Designing a minibinder for a bacterial DUF488 domain-containing protein

The target, a DUF488 domain-containing protein, has this sequence: MEVVIKRIYSNADAGDGARVLIDRLWPRGVRKEAAEIDLWLKSAAPSPELRTRWHADPAGHEPEHFAAFAAAYREELSQGEARDAVDQLVQLARNSKRLTLLYASRNETTNHAMVLRDAVLQRAAESGAELFSENLA

The starting binder has this one: NEEEEEEEEERELLQRIRRNPVKSMESMTLEEFQLAFDALKKLSPEEQKEFLEMFKKALKKVKNPKGKKRIKILIYMLMSKLANQ

In silico complex, binder last:
């Protein structure tokens, strides 16, 4: 299975597979009628509280500050609705040629989408055998 | 009131899907699909199983690529919810 991250403002590609928006807020400048997304999974995004805290930090993209944000976000992804969202993404990733996680942030190397991608890959490795795997082709 | 209107909208949408799941998935807007996705997540496990079996049957009939992808998304979500109960 292949899980990638991509800015929603980049051109959609047929090879993107399942295209899932994982921001809590709808991206500015994207009309919903023209949006090329398959699902808007808001529950996978950082909580409003965590997002506010990270955006208030002017040094948030520095390695130590980003690591703190990433640790907090991983904790959110381990429980509640965010955990359910990770499980849903794992199922999509296993049953698609590619899962493309879409985000709006301008920083393509230090963003929440990279943390989520790693969480999805880690959860997929931990779950091993899929209990409800069926031939849906 | 607003809460009752929202629940009625969700119920009507799910009834529309029950009547013709293939046509529904092929024709609904993104907003309607998102509402259906969220509504299905809130159903009892018994109702989720009913929809899951319905979508599995619909998947064999659907030809439109958008509709097919939508049905698969709903199937995988329902399977995930039922596995975690």
């Amino acid at each position: 299975m292949e899980v990638v991250i991509k800015r929603i403002y980049s051109n959609a590609d047929a090879g993107d597979g399942a295209r899932v928006l994982i921001d809590r807020l709808w991206p500015r400048g994207v009309r919903k009628e023209a949006a090329e997304i398959d699902l808007w999974l808001k529950s996978a995004a950082p909580s409003p509280e965590l997002r506010t805290r990270w955006h208030a930090d002017p040094a948030g993209h520095e390695p130590e500050h980003f690591a703190a944000f990433a640790a907090a976000y991983r904790e959110e992804l381990s429980q509640g609705e965010a955990r359910d969202a990770v499980d849903q993404l794992v199922q999509l990733a296993r049953n698609s040629k590619r899962l493309t996680l879409l985000y709006a942030s301008r920083n393509e190397t230090t963003n929440h989408a990279m943390v989520l991608r790693d969480a999805v890959l880690q959860r997929a490795a931990e779950s091993g055998a899929e209990l409800f795997s069926e031939n849906l082709a | 009131n607003e809460e009752e209107e929202e629940e009625e909208e969700e119920r009507e949408l799910l009834q529309r899907i029950r009547r013709n799941p293939v046509k529904s998935m092929e024709s609904m807007t993104l907003e309607e699909f998102q509402l259906a996705f969220d509504a299905l997540k809130k159903l009892s496990p018994e109702e989720q199983k009913e929809f899951l079996e319905m979508f599995k049957k619909a998947l064999k009939k659907v030809k439109n690529p958008k509709g097919k992808k939508r049905i698969k998304i709903l199937i995988y979500m329902l399977m995930s919810k039922l596995a975690n109960q």

Every structure and binding outcome here is a computational prediction, and none has been measured.

Q: Does glutamate in place of the binder's Met79 raise predicted binding over the parent sequence, our best design so far?

A: It doesn't; predicted binding is flat, so the starting binder remains the parent. Met79, in helix 5, rests against target Phe132, while glutamate only grazes target Gln91. That hydrophobic contact appears dispensable.

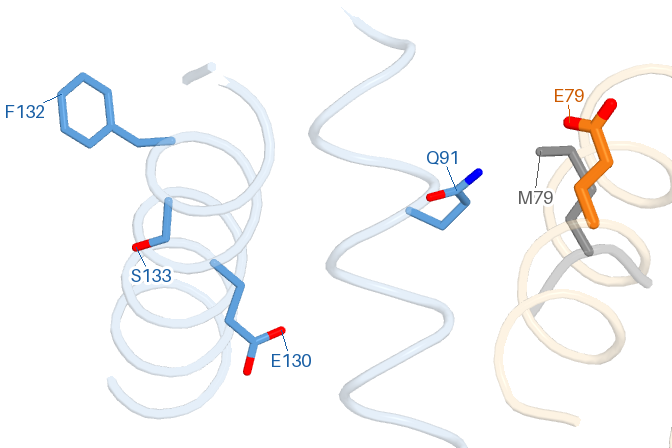
Glutamate in place of Met79 near target Gln91 and Phe132, with the old side chain gray, the new one orange and target residues blue. The close-ups each come from a single predicted structure, whose polar contacts are dashed; some don't hold up in repeat predictions, and the text doesn't count them.

Q: How do phenylalanine in place of Lys68, asparagine in place of Tyr76 and threonine in place of Met77 alter the interaction?

A: The predicted interaction is diminished, and the parent stays. In helix 5, Tyr76 lies against target Asn95 and Leu136. Asparagine hydrogen-bonds to Asn95 and meets target Gln91, but loses the leucine. Threonine gives up methionine's contact with target Gln88, and position 68 hardly engages either way. Lost nonpolar contact may outweigh the new bond, though no swap is isolated.

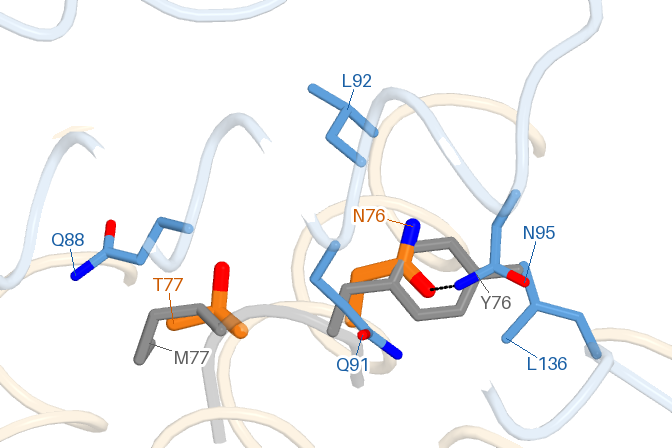
Asparagine in place of Tyr76 and threonine in place of Met77, with target Gln88, Asn95 and Leu136.

Q: Is it true that a mutant with leucine in place of Phe33 and asparagine in place of Lys69 binds more poorly than the parent?

A: Yes, it is predicted to bind far more poorly, and is dropped. Lys69 in helix 5 forms a salt bridge with target Asp38 and a hydrogen bond to the backbone of target Gly17, both in loops. Short, neutral asparagine keeps neither. That is the likelier cause, although Phe33, which only skims the target, changes too, and binder Gln34 stops nestling against target Trp40.

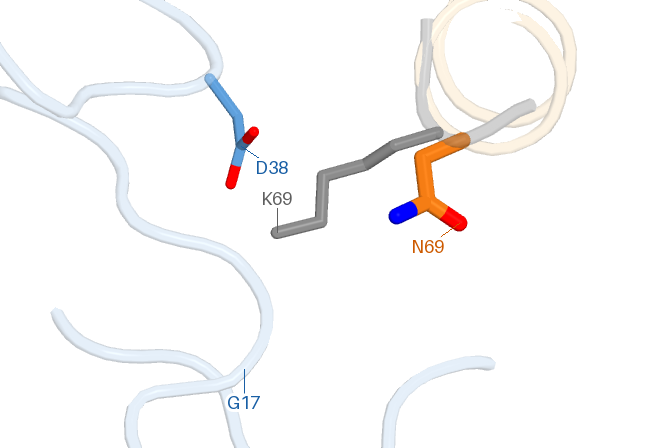
Asparagine in place of Lys69, with target Gly17 and Asp38.

Q: With arginine in place of Lys68 and tryptophan in place of Ile73, which way does binding move?

A: Sharply downward in the prediction, so neither swap is kept. In the parent, Ile73 of helix 5 fits against target Asp38 and Leu92, while Lys68 just brushes target Ala137. Tryptophan may be too bulky here, but the mutant cannot be placed reliably on the target, so there are no new contacts to test that idea.

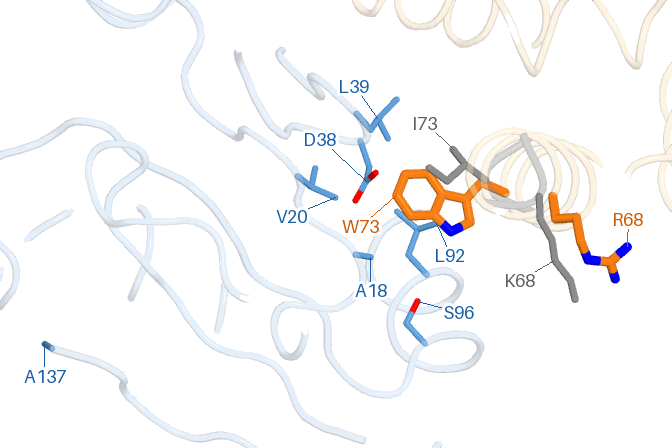
Tryptophan in place of Ile73 and arginine in place of Lys68, with target Asp38, Leu92 and Ala137.

Q: Can I use aspartate in place of Leu30, arginine in place of Lys56 and leucine in place of Ala83 without losing binding?

A: No, predicted binding drops steeply, and the parent stands. Leu30 in helix 3 touches target Ile37, a hydrophobic partner that aspartate abandons. Arginine preserves the salt bridge from position 56 to target Glu134, while leucine loses Ala83's contact with target Phe132. Charge at position 30 is a plausible culprit, but it shares suspicion with the other swaps.

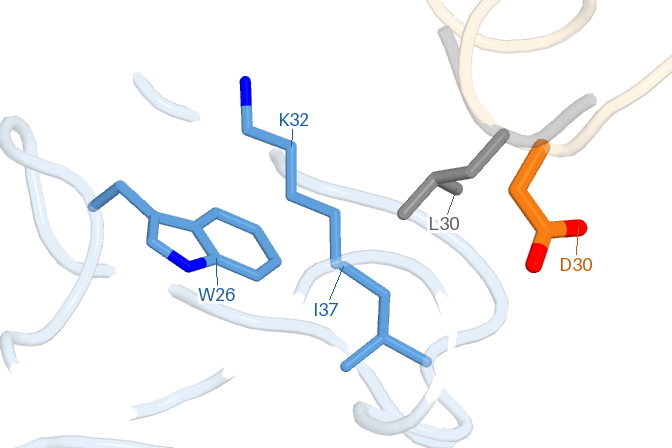
Aspartate in place of Leu30, with target Trp26, Lys32 and Ile37.

Q: Does glutamate in place of Asn84 raise binding?

A: It doesn't; it lowers predicted binding and is set aside. Asn84, at the end of helix 5, hydrogen-bonds to target Asp87. Glutamate instead brings a negative charge close to both that residue and target Asp84, so repulsion is the likely explanation.

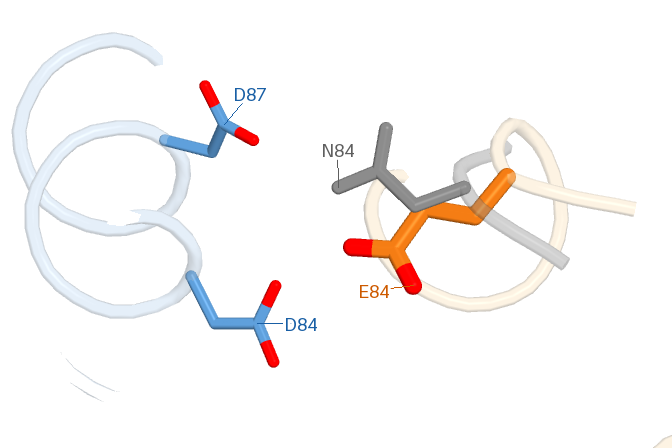
Glutamate in place of Asn84, with target Asp84 and Asp87.

Q: What do aspartate in place of Glu31 and tyrosine in place of Phe37 do to the interaction?

A: The predicted interaction is enhanced, and both helix 3 swaps enter the parent sequence. Glu31 merely leans on target Lys32, whereas the shorter aspartate forms a salt bridge with it. Tyrosine keeps phenylalanine's contacts with target Leu39 and Leu41, though it no longer presses against target Gln88. Better charge pairing may help, but the credit cannot be divided.

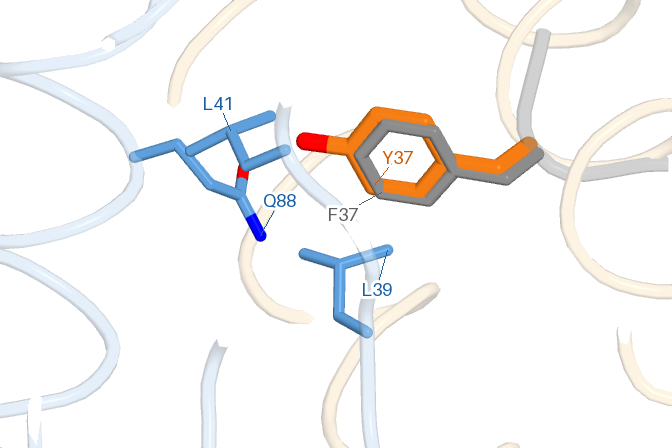
Tyrosine in place of Phe37, with target Leu39, Leu41 and Gln88.

Q: Is it true that phenylalanine in place of Leu30 makes a poorer binder than the parent?

A: No, it is predicted to bind more strongly, and becomes the parent. Leucine touches target Trp26 and Ile37. Phenylalanine keeps these and also reaches target Lys32 and Trp40, while its backbone hydrogen-bonds to target Glu33. The broad ring probably fills this largely hydrophobic patch better, which also fits the poor showing of the aspartate mutant.

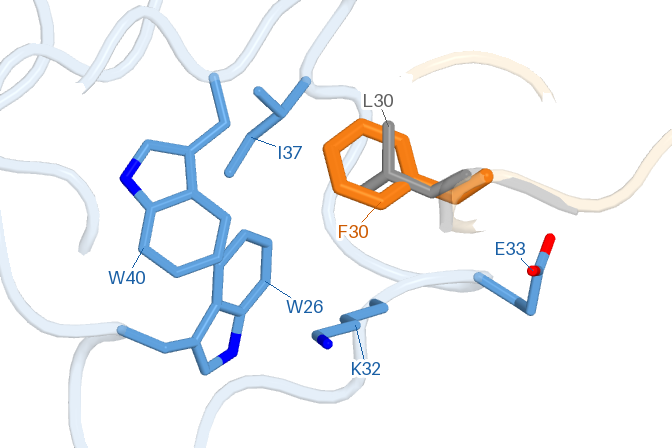
Phenylalanine in place of Leu30, with target Trp26, Lys32, Glu33, Ile37 and Trp40.

Q: In which direction does binding go with asparagine in place of Asp31 and glutamate in place of Lys81?

A: Downward: predicted binding deteriorates, and the parent is unchanged. Each swap removes a salt bridge, Asp31's with target Lys32 and, in helix 5, Lys81's with target Asp84. The asparagine makes only glancing contact, and the glutamate's hydrogen bond to target Gln88 apparently cannot compensate. Either loss could be responsible.

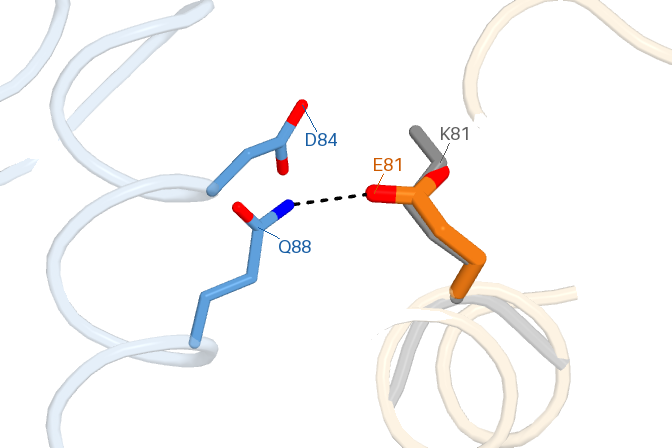
Glutamate in place of Lys81, with target Asp84 and Gln88.

Q: Is binding safe with isoleucine in place of Glu9, asparagine in place of Gln34 and glutamate in place of Met79?

A: Yes, predicted binding holds steady, though without a gain the parent stays. Position 9 in helix 1 is off the interface. Asn34 in helix 3 retains glutamine's hydrogen bond to the backbone of target Trp40, with less close packing. Glu79 again lets go of target Phe132. Binder Lys56 also loses its salt bridge to target Glu134, which suggests that pairing is optional.

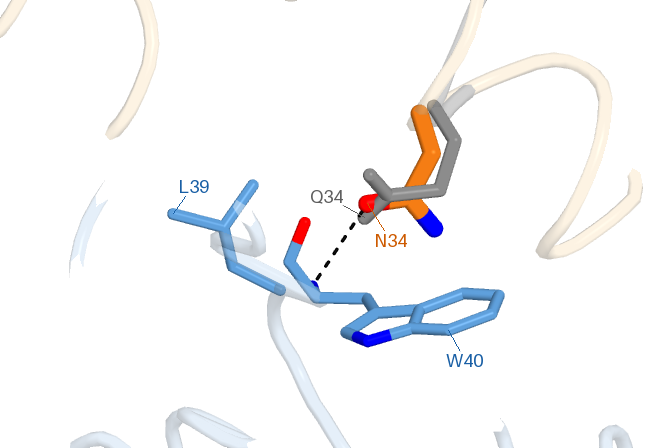
Asparagine in place of Gln34, with target Leu39 and Trp40.

Q: Do asparagine in place of Gln34, threonine in place of Lys41 and asparagine in place of Phe51 raise binding?

A: They do in the prediction, and all three are carried forward. Asn34 here keeps both the backbone hydrogen bond and the close fit with target Trp40. Position 41 in helix 3 is marginal before and after, and position 51 in helix 4 makes no lasting contact. Elsewhere, binder Phe30 gains target Leu39 and binder Ser80 gains target Gln88. The helices may settle differently, but the swapped residues' own contacts don't explain the gain.

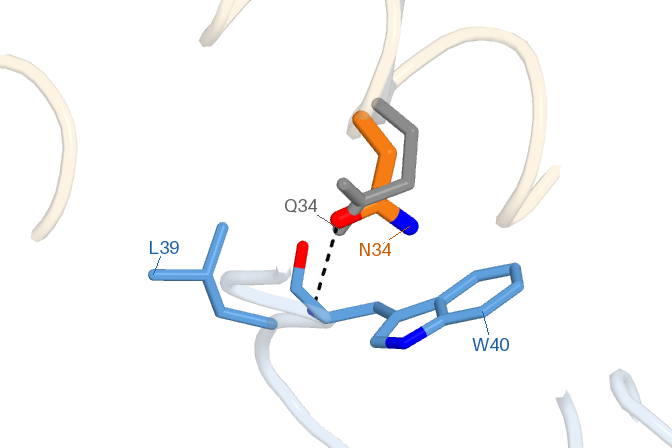
Asparagine in place of Gln34, beside target Leu39 and Trp40.

Q: How is the interaction altered by tyrosine in place of Asn34, asparagine in place of Lys69 and glutamine in place of Met79?

A: It is greatly diminished in the prediction, so the mutant is discarded. Tyrosine lies against target Trp40 and Lys42 but forfeits the backbone hydrogen bond. Asn69 hydrogen-bonds to target Asp38, yet lacks lysine's salt bridge and its bond to target Gly17. Position 79 is peripheral either way. The lost polar anchors probably account for the fall.

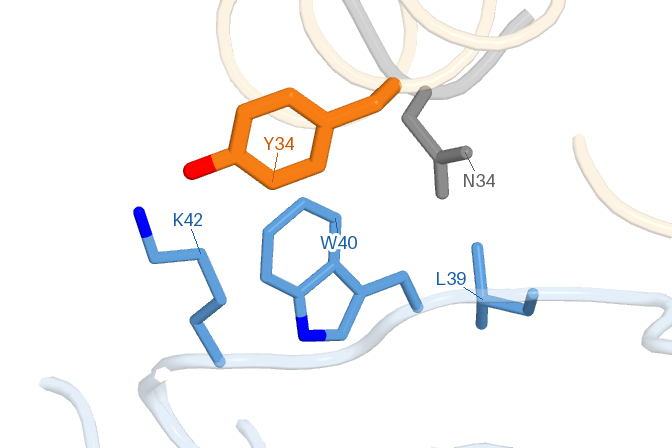
Tyrosine in place of Asn34, with target Leu39, Trp40 and Lys42.

Q: Would I be right to expect poorer binding with glutamine in place of Glu10 and glutamate in place of Met79?

A: No, predicted binding is comparable, and the parent is retained. Position 10 in helix 1 doesn't engage the target. Met79 now only brushes target Gln91 and Glu134, and glutamate's new hydrogen bond to Gln91 brings no evident benefit, perhaps because water competes at this edge.

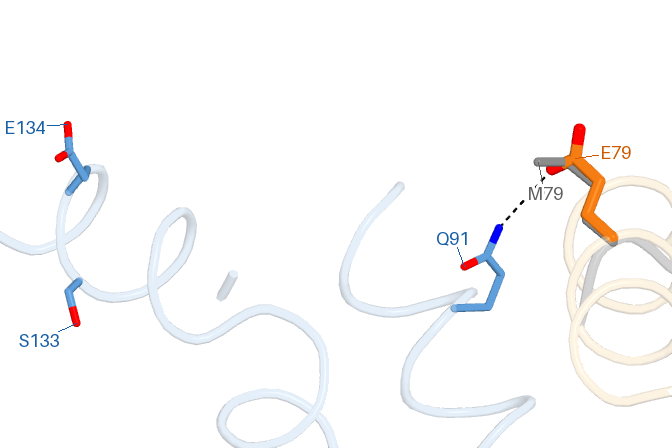
Glutamate in place of Met79, with target Gln91, Ser133 and Glu134.

Q: Which way does binding shift with asparagine in place of Asp31, tryptophan in place of Lys68 and histidine in place of Ser80?

A: Far downward in the prediction, and nothing is kept. Asn31 reduces the salt bridge with target Lys32 to a hydrogen bond, and position 68 stays out of contact. Small Ser80 in helix 5 tucks against target Gln88 and Gln91, whereas histidine meets target Asp87 instead. Hydrogen bonds from binder Tyr37 to Gln88 and binder Asn84 to Asp87 also vanish. Crowding at position 80 may compound the lost charge pair.

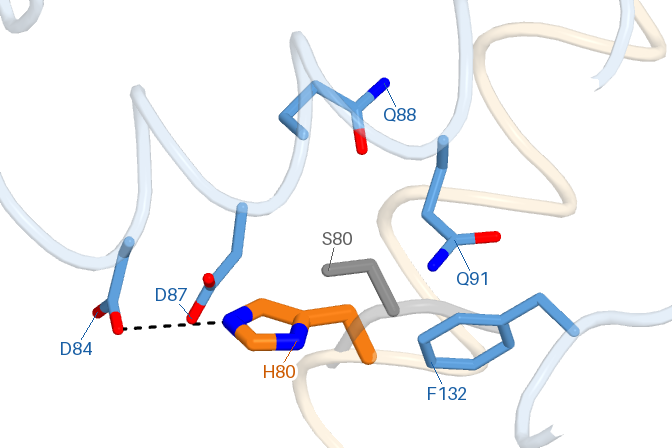
Histidine in place of Ser80, with target Asp87, Gln88 and Gln91.

Q: Can I put threonine in place of Tyr37 and tyrosine in place of Lys69 without worrying about binding?

A: No, a large drop is predicted, and the parent stands. Threonine loses the ring's contacts with target Leu39 and Leu41, along with the hydrogen bond to target Gln88. Tyr69 touches target Asp38 but has neither the salt bridge nor the bond to target Gly17. Binder Asn34 loses its backbone bond too. Both swaps plausibly hurt, and every mutant lacking Lys69 has fared much worse, though always with other changes.

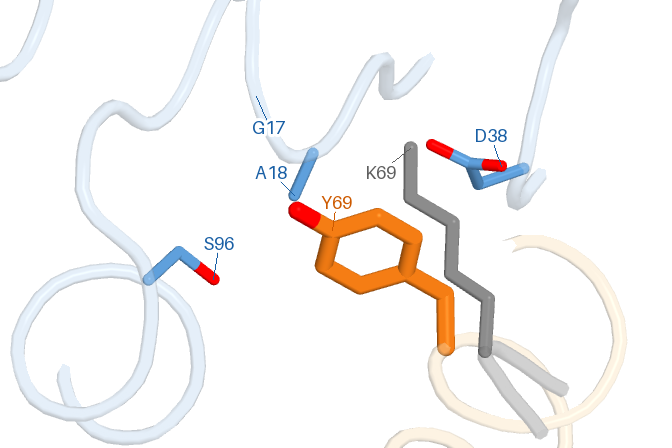
Tyrosine in place of Lys69, with target Gly17 and Asp38.

Q: Do glycine in place of Thr29, leucine in place of Met79 and alanine in place of Asn84 raise binding?

A: They don't; predicted binding is level, so they are left out. Glycine removes a faint contact between a binder loop and target Glu33, leucine settles against target Glu134, and alanine gives up the hydrogen bond to target Asp87. That bond seems expendable, supporting the idea that glutamate at position 84 suffered from its charge.

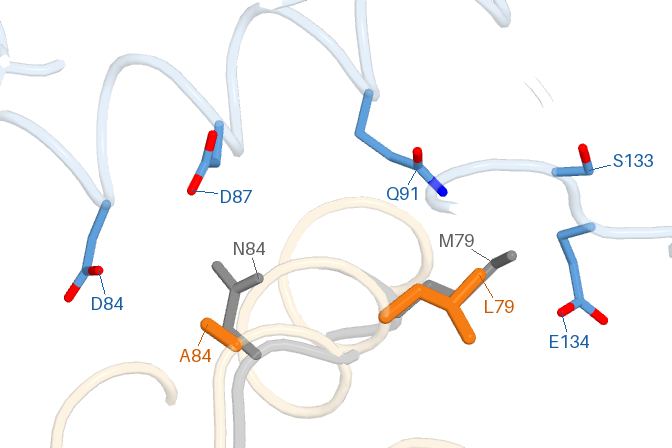
Leucine in place of Met79 and alanine in place of Asn84, with target Asp87, Gln91 and Glu134.

Q: How does alanine in place of Met77 affect the interaction?

A: It leaves the predicted interaction about the same, and the parent stays. Methionine's contact with target Gln88 disappears at no clear cost. This points toward Tyr76 in the earlier mutant that changed both, although threonine and alanine need not behave alike.

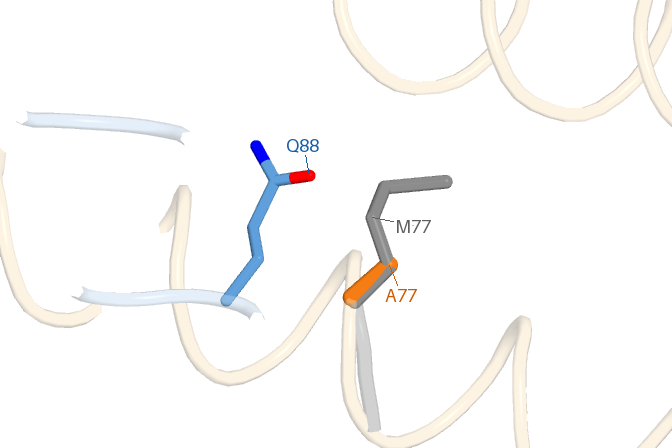
Alanine in place of Met77, with target Gln88.

The best design carries Phe30, Asp31, Asn34, Tyr37, Thr41 and Asn51. It has a confidently modelled interface and is predicted to bind far better than the starting binder.

Its sequence is: NEEEEEEEEERELLQRIRRNPVKSMESMTFDEFNLAYDALTKLSPEEQKENLEMFKKALKKVKNPKGKKRIKILIYMLMSKLANQ

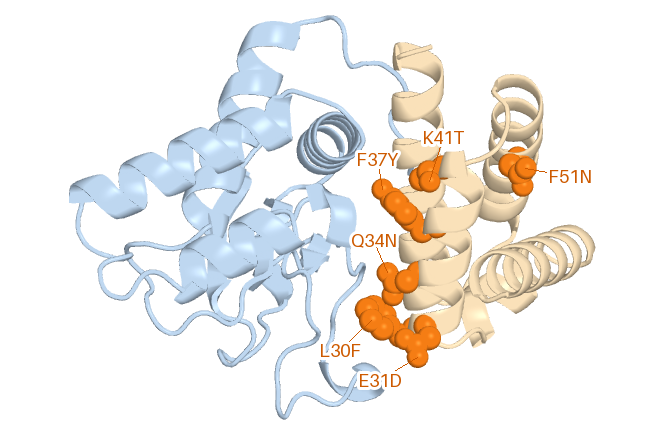
The final complex, with the target pale blue, the binder pale orange and side chains that differ from the start as orange spheres.

The predictions favor a binder that holds this target with helices 3 and 5. In helix 3, the clearest preference is phenylalanine at position 30, covering target Trp26, Ile37, Leu39 and Trp40. They also favor aspartate at 31 for target Lys32, an amide side chain at 34 for the Trp40 backbone, and an aromatic ring at 37 over target Leu39 and Leu41.

In helix 5, they favor lysine at 69 for target Asp38 and Gly17, isoleucine at 73, tyrosine at 76 against target Leu92, Asn95 and Leu136, a small residue at 80, and lysine at 81 for target Asp84. Apart from position 30, these preferences rest on mutants with several swaps and are less certain. Position 79 appears tolerant, as do 77 and 84 toward alanine. The predictions argue against negative charge at 84 and, more tentatively, against charge at 30, bulky rings at 73 or 80, and giving up the salt bridges at 31 and 69.